The target is an HTH-type transcriptional regulator from Bacteroidota.

Target sequence: MFSKSCEYGLRAAIFIAQQSLLENKSGVKMVAEKIGSPEAFTGKILKDLSKERIIKSVKGPYGGFYIEKEAMKKTTLLDIVRAIDGDKIYKGCALGLEKCSEKKPCPLHNQFVEVREHIRKMLRENTLLSMTDKQTLFFLKI

Starting minibinder sequence: NSSKNVLLLLQMISILFRVAEEKKDEEFARQMIELILFLIKEFKSGKVERAKRAFYDFLKKFNVSDEFLKEAERVLSQ

Here is the predicted structure of the unmutated complex.
Amino acid sequence: MFSKSCEYGLRAAIFIAQQSLLENKSGVKMVAEKIGSPEAFTGKILKDLSKERIIKSVKGPYGGFYIEKEAMKKTTLLDIVRAIDGDKIYKGCALGLEKCSEKKPCPLHNQFVEVREHIRKMLRENTLLSMTDKQTLFFLKI
Amino acid sequence: NSSKNVLLLLQMISILFRVAEEKKDEEFARQMIELILFLIKEFKSGKVERAKRAFYDFLKKFNVSDEFLKEAERVLSQ
Repeated sequence: MFSKSCEYGLRAAIFIAQQSLLENKSGVKMVAEKIGSPEAFTGKILKDLSKERIIKSVKGPYGGFYIEKEAMKKTTLLDIVRAIDGDKIYKGCALGLEKCSEKKPCPLHNQFVEVREHIRKMLRENTLLSMTDKQTLFFLKI
Repeated sequence: NSSKNVLLLLQMISILFRVAEEKKDEEFARQMIELILFLIKEFKSGKVERAKRAFYDFLKKFNVSDEFLKEAERVLSQ
């Protein structure tokens, strides 16, 4: 449900947002270094975020990734998780079974639904902008 | 404050789901679901340190790999 890619994706988006508030663009190498992830893995994450219009990019040697402040106000953590893992936050089971569904529910399906809804609500209620405060950035060591 | 708590809680939940995916163990997953609900409740009530302790004790109870324990320790020391 909540993959390592999602964790790094959240950290990357928050870092890029903070840099954008400072009017800086961030390249893949800088993002990878700051979030502690291999560059190739980071590049995949940033491509997914860009495809879903969470982040924007400018090509060239002085280019990089950025987010406009108005977009930071509207982009939720849920939007970021969806951009990376798609609808996995609405499907699957706690055991990680590929074919667990409403038609073939695992033994934990109903119990897991409650957990999923709490996590989804938490992600929806928080914006990228709300995550750029000084204490949050210190917590992330960015 | 709530922003930091949101991120900490999500990191703890992320570790739990990744352990669950590796173990593929119904009993672990059953107890993990109960733990996550407890963690959410404790964070909402401001009992963050109690939640951190319960999370770490849970990982120790299930003897998860050293790599997950080290990641948990790093997350909890933030």

Every structure and outcome here is a computer prediction, not a laboratory measurement.

## Mutant 1

Problem: Would changing binder Phe17 to Trp be a gain or a loss for binding?

Solution: A large predicted loss. In the starting design, our first reference, Phe17 on helix 1 rests against target Met1, Phe112 and Ile119. With Trp, the binder cannot be placed reliably, perhaps because the double ring is too bulky for this site. The reference stands.

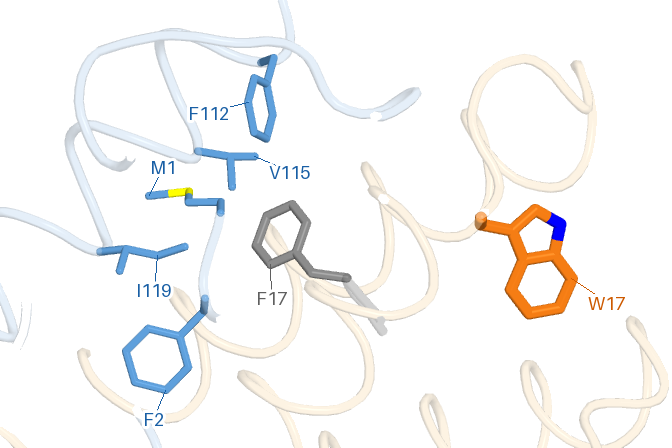
Phe17 to Trp, overlaid on the earlier pose near target Met1, Phe112 and Ile119, with the old side chain gray, the new one orange and target residues blue. The close-ups each come from a single predicted structure, whose polar contacts are dashed; only those that persist from model to model count as bonds in the text.

## Mutant 2

Problem: Can I order binder Phe17 to Leu without worrying about losing binding?

Solution: Yes, binding is predicted to improve. Leu keeps the contact with target Phe112 and gives up Met1 and Ile119. Lost contacts alone do not explain a gain, but a smaller hydrophobic side chain may let the helix settle more comfortably. This mutant becomes the reference.

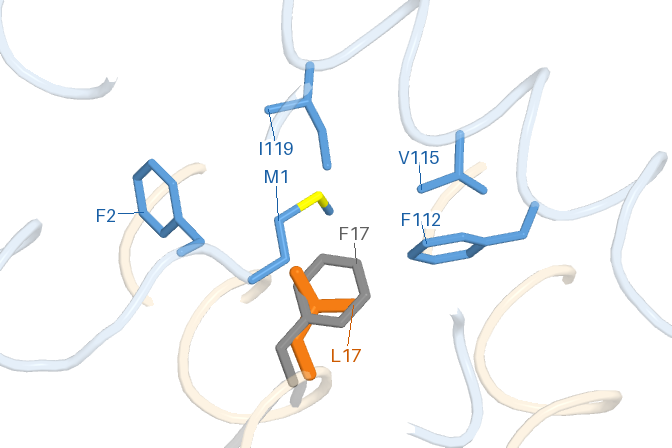
Phe17 to Leu, with target Met1, Phe112 and Ile119.

## Mutant 3

Problem: Should binder Ile33 to Leu and Gln78 to Asn go into the affinity-maturation round?

Solution: No; the pair is predicted to undermine binding badly. Ile33, on helix 2, lies against target Leu108, Gln111, Phe112 and Val115, while the terminal Gln78 touches target Phe139. The mutant has no trustworthy pose. Altered branching or shorter reach could matter, but the two effects cannot be separated. Neither mutation is kept.

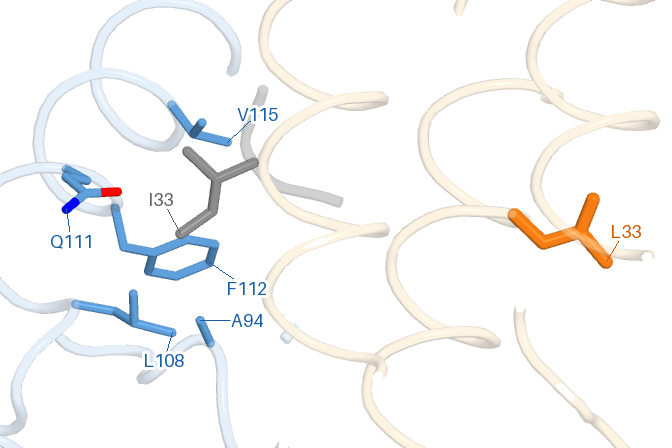
Ile33 to Leu, overlaid on the earlier pose near target Leu108, Gln111, Phe112 and Val115.

## Mutant 4

Problem: If binder Lys44 were changed to Glu, would binding suffer?

Solution: No, it is expected to hold steady. Lys44, on helix 2, only grazes target His118, and Glu makes no lasting contact. Such a peripheral position probably matters little, even when its charge flips. The reference is unchanged.

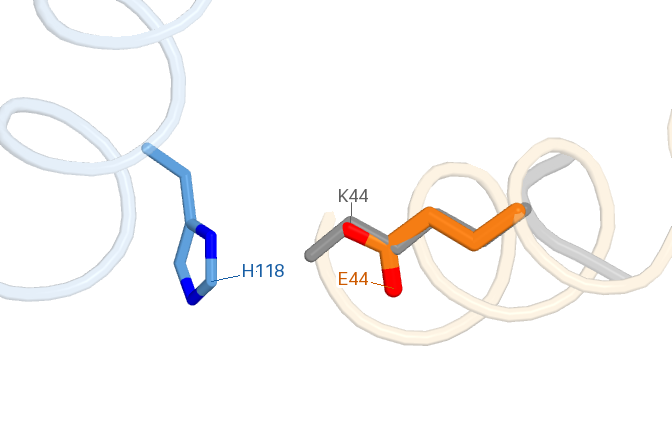
Lys44 to Glu, with target His118.

## Mutant 5

Problem: Is binder Ile13 to Tyr a gain or a loss?

Solution: Neither one, by prediction. Ile13, on helix 1, touches target Ile119, and Tyr reaches Phe2 and Met122 as well. The hydrophobic surface seems to have room for a ring, but the wider contact brings no clear benefit. Ile13 stays.

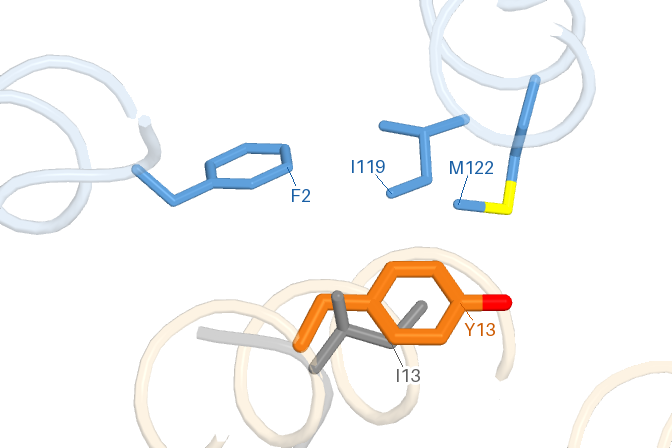
Ile13 to Tyr, with target Phe2, Ile119 and Met122.

## Mutant 6

Problem: Can I order binder Gln11 to Phe without risking binding?

Solution: Yes, modelled binding holds steady. Gln11, on helix 1, hydrogen-bonds to target Glu7. Phe cannot form that bond, but lies against target Glu7, Arg11 and Phe139, so the added packing may offset the loss. Gln11 is retained.

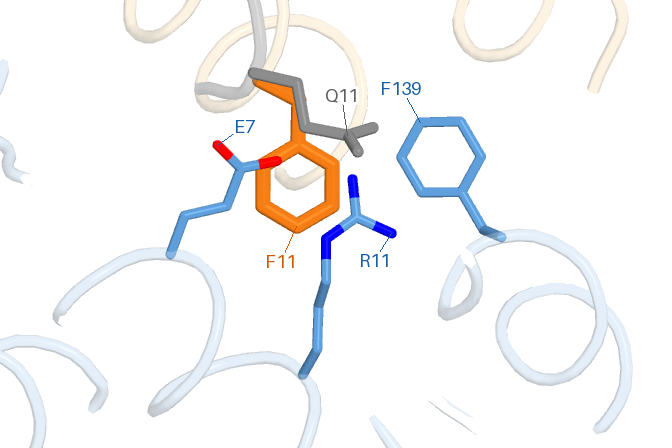
Gln11 to Phe, with target Glu7, Arg11 and Phe139.

## Mutant 7

Problem: Does binder Leu7 to Ala belong in affinity maturation?

Solution: No; it sharply weakens predicted binding. Leu7, on helix 1, sits against target Phe139, whereas Ala has no persistent contact. The binder shifts, its Ser3 and Val6 leave target Met131, and its Ile33 leaves target Leu108. Leu7 appears to be a hydrophobic anchor that a methyl group cannot replace, and it stays.

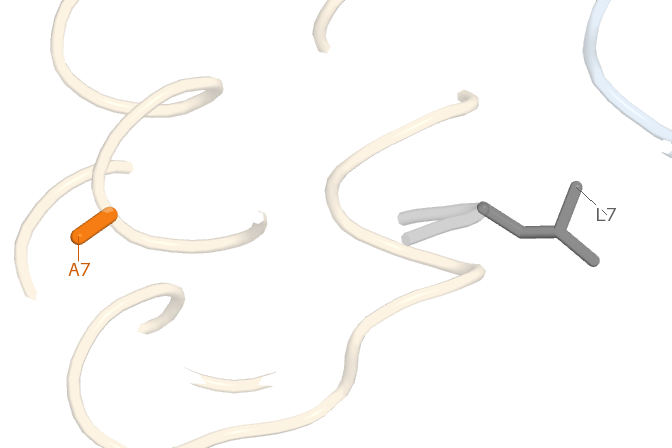
Leu7 to Ala, with the old binder overlaid on the new pose and no target residue near enough to draw.

## Mutant 8

Problem: Would binding suffer with binder Arg30 to Lys and Ile33 to Asn?

Solution: No, the prediction is about the same. On helix 2, Lys30 touches target Leu108 as Arg did. Asn33 loses Leu108, keeps Gln111, Phe112 and Val115, and adds a hydrogen bond to Gln111, which may compensate for its poorer hydrophobic fit. Position 33 can therefore be polar, at least alongside Lys30. Neither mutation is carried forward.

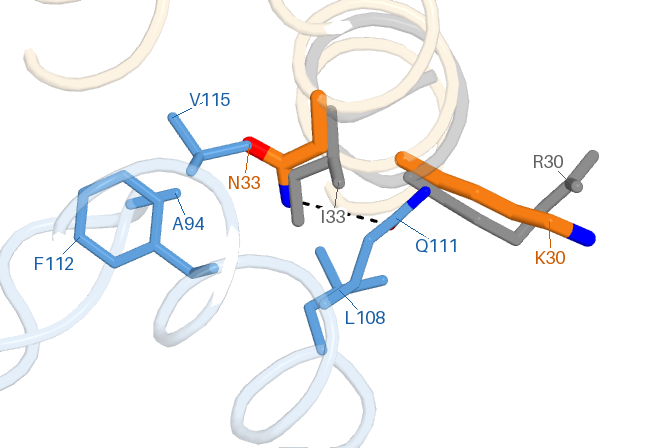
Ile33 to Asn and Arg30 to Lys, with target Leu108, Gln111, Phe112 and Val115.

## Mutant 9

Problem: Would binder Arg30 to Phe help or hurt binding?

Solution: Neither, in the computed result. Phe keeps the contact with target Leu108 and adds Gln111, while on helix 1 binder Leu7 and Leu8 lose target Phe139. Arg, Lys and Phe all reach Leu108, suggesting that it needs only some nonpolar surface and no particular charge. Arg30 remains.

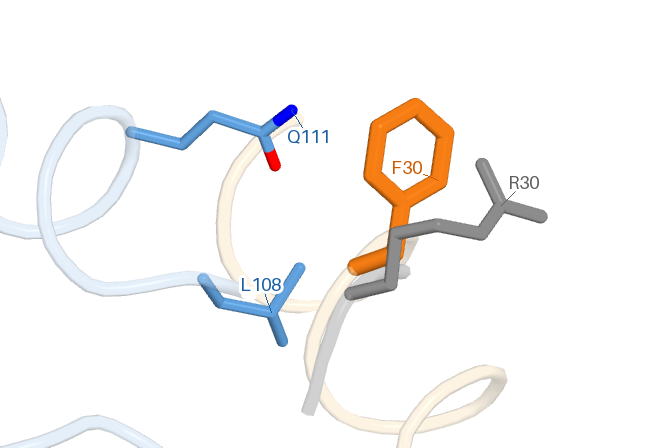
Arg30 to Phe, with target Leu108 and Gln111.

## Mutant 10

Problem: Is binder Leu17 to Tyr safe to order?

Solution: No, predicted binding drops steeply. Leu17 nestles against target Phe112, but with Tyr no dependable complex emerges. Leu does better than Phe here, and the larger Tyr and Trp do very poorly, which points to limited space. Burying the Tyr hydroxyl could add to the cost. Leu17 is kept.

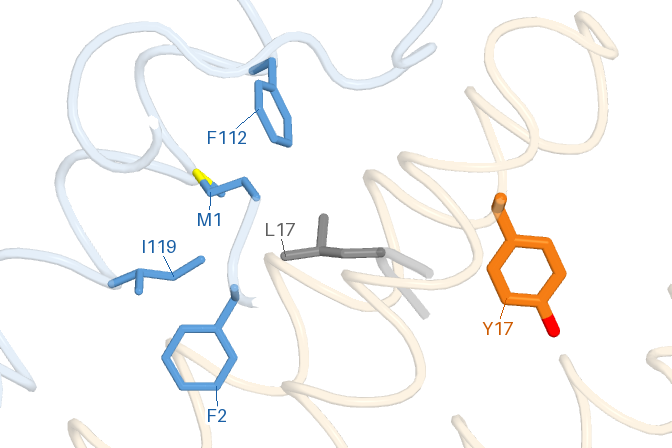
Leu17 to Tyr, overlaid on the earlier pose near target Met1, Phe2, Phe112 and Ile119.

## Mutant 11

Problem: Should binder Leu8 to His enter the maturation round?

Solution: Optional; predicted binding seems unaffected. Leu8, on helix 1, leans on target Phe139, which His only brushes. Binder Gln78 meanwhile gains a hydrogen bond to the backbone of target Lys141. The Leu8 contact looks dispensable, though the reference keeps it.

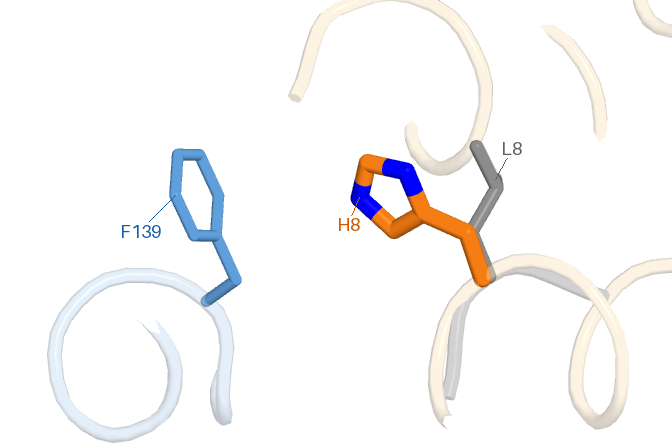
Leu8 to His, with target Phe139.

## Mutant 12

Problem: If binder Leu10 became Met, would binding suffer?

Solution: No, it is predicted to hold. Binder Leu10, on helix 1, fits among target Phe2, Met122 and Leu123. Met keeps Phe2 and Leu123 and trades Met122 for the target's own Leu10. A flexible hydrophobic side chain of similar size apparently fills the pocket about as well. The reference stands.

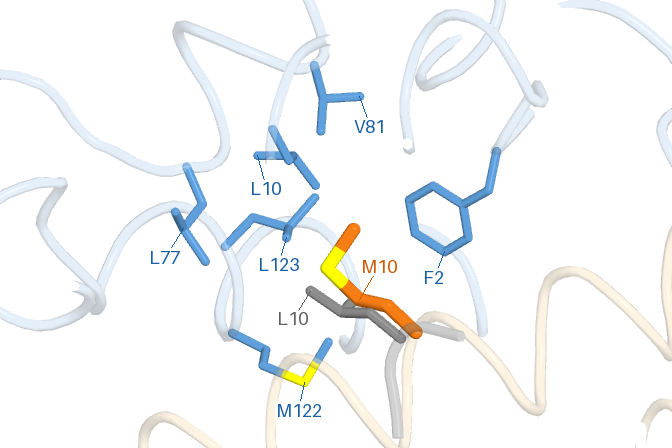
Binder Leu10 to Met, with target Phe2, Leu10, Met122 and Leu123.

## Mutant 13

Problem: Are binder Glu21 to Leu and Arg74 to Tyr together a gain or a loss?

Solution: A large computed loss. Glu21, on helix 1, skims target Met1, Leu95 and Gly96, while Arg74, on helix 4, has no stable target contact. Neither replacement engages the target, yet the binder moves, and its Lys4, Leu8 and Gln78 all lose target Phe139. The contacts do not reveal why, or which mutation is responsible. Both are dropped.

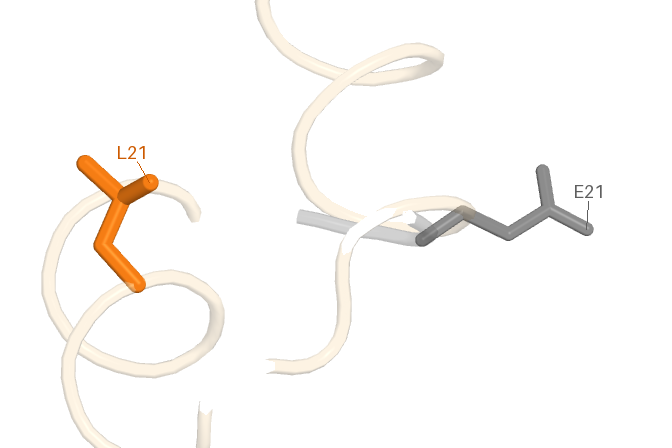
Glu21 to Leu, with the old binder overlaid on the new pose and no target residue near enough to draw.

## Mutant 14

Problem: Can I order binder Leu7 to Arg with Ile40 to Arg and expect to keep binding?

Solution: No, modelled binding falls sharply. Arg7 loses target Phe139 and merely grazes Met131. Arg40, on helix 2, preserves Ile's contact with target His118 and adds a hydrogen bond to it. The binder is displaced, and its Val6 loses target Met122. The Ala result makes position 7 the likelier cause, but this pair cannot establish that. Neither mutation is adopted.

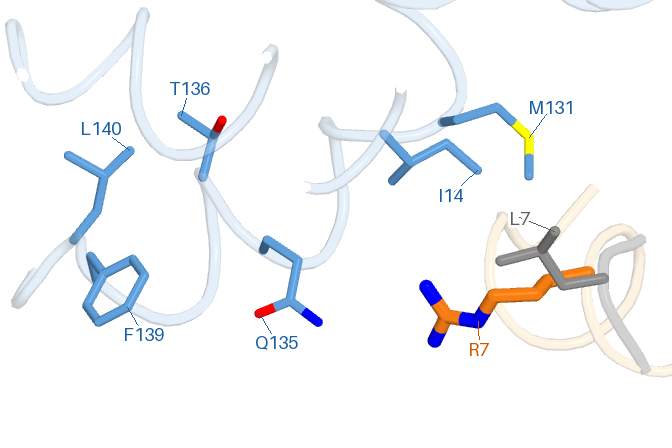
Leu7 to Arg, with target Ile14, Met131, Phe139 and Leu140.

## Mutant 15

Problem: Should binder Leu7 to Lys go forward into maturation?

Solution: No; it is predicted to damage binding severely. Leu7 contacts target Phe139 in the reference, and with Lys the binder's position becomes uncertain. A charge is probably costly in this nonpolar patch. Together with the Ala and Arg mutants, this suggests that the site needs a sizeable hydrophobic side chain. Leu7 stays.

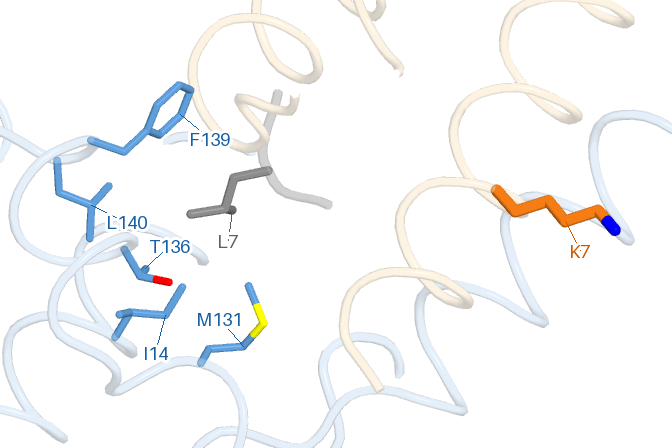
Leu7 to Lys, overlaid on the earlier pose near target Ile14, Met131, Phe139 and Leu140.

## Mutant 16

Problem: Would binding suffer with binder Gln11 to Phe and Ala20 to Trp?

Solution: Yes, heavily, according to the prediction. In the reference, Gln11 hydrogen-bonds to target Glu7, and Ala20, also on helix 1, lightly touches target Ala94 and Leu95. The mutant yields no reliable pose. Because Gln11 to Phe alone is neutral, suspicion falls on Trp20, which may crowd that target loop. The pair is discarded.

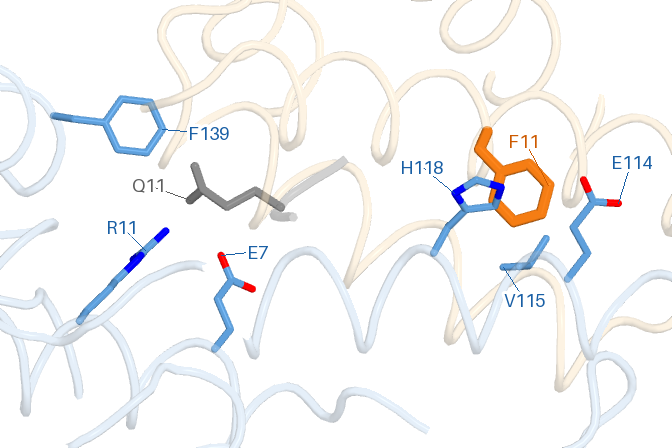
Gln11 to Phe, overlaid on the earlier pose near target Glu7, Arg11 and Phe139.

## Mutant 17

Problem: Do binder Lys24 to Ala and Lys44 to Arg add up to a gain or a loss?

Solution: Neither is predicted. Lys24, in a binder loop, brushes target Leu95, Gly96 and Leu97, and Ala still brushes the last two. Arg44 turns a glancing contact with target His118 into a hydrogen bond, but brings its positive charge near target Lys121. These effects may cancel, or may simply be minor at the interface's edge. The reference is unchanged.

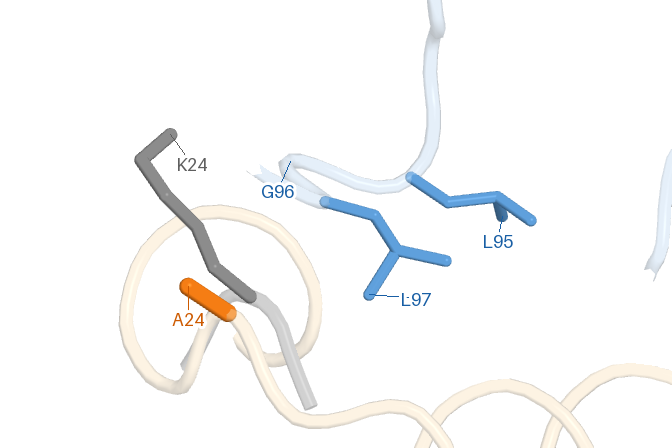
Lys24 to Ala, with target Leu95, Gly96 and Leu97.

## Mutant 18

Problem: Can I order binder Ser3 to Gly and Ser14 to Arg without fear of losing binding?

Solution: Yes, binding is expected to improve. Both sit on helix 1. Gly3 gives up Ser's hydrogen bond to target Asp133 and most of its contact with Met131, while neighboring binder Lys4 gains a backbone hydrogen bond to target Thr136. Ser14 touches only target Phe2, whereas Arg14 stretches along target Phe2, Ser3 and Lys4 and forms a salt bridge with Glu7. The charge pairing and a closer backbone approach are both plausible contributors, but neither mutation is tested alone. This mutant becomes the reference.

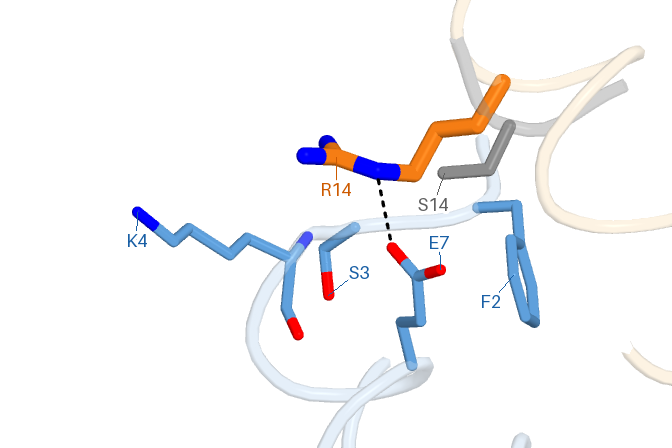
Ser14 to Arg, with target Phe2, Ser3, Lys4 and Glu7.

## What the target wants

The best design carries Ser3 to Gly, Ser14 to Arg and Phe17 to Leu. It has a confidently modelled interface and is predicted to bind far better than the starting design.

Final sequence: NSGKNVLLLLQMIRILLRVAEEKKDEEFARQMIELILFLIKEFKSGKVERAKRAFYDFLKKFNVSDEFLKEAERVLSQ

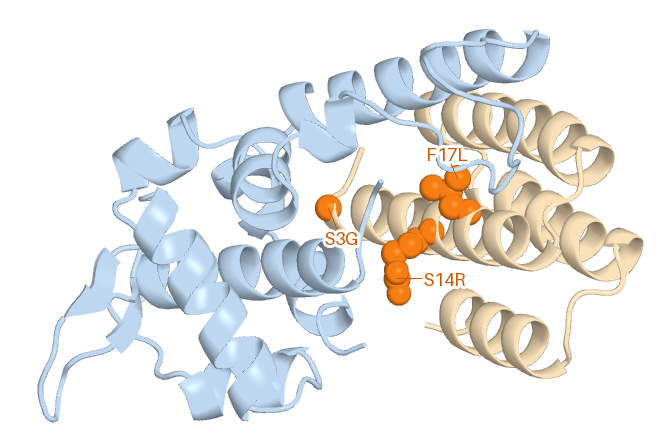
The final complex, with the target pale blue, the binder pale orange and the side chains that differ from the start as orange spheres.

The predictions favor a hydrophobic face on binder helix 1. Position 7 is best left as Leu, which in the final design meets target Arg11, Ile14, Met131 and Phe139. Position 10 takes Leu or Met against target Phe2 and Leu123, and position 13 takes Ile or Tyr against target Ile119. Position 17 prefers Leu to aromatic rings, probably for its size, as it makes no steady contact in the final complex.

Beside this face, the predictions favor Arg14 paired with target Glu7, in combination with Gly3. Binder Gln11 hydrogen-bonds to target Glu7 and Arg11, although Phe is tolerated there.

Helix 2 supplies further packing, with binder Ile33 against target Leu95, Gln111 and Phe112, Ile36 and Leu37 against target Val115, and Ile40 against target His118. Binder positions 8, 24, 30 and 44 accept the substitutions tried without a predicted gain.

The predictions argue against a tiny or positively charged residue at binder position 7, Tyr or Trp at 17, and probably Trp at 20. They also disfavor Leu33 combined with Asn78, and Leu21 combined with Tyr74, though the cause within each pair is unresolved.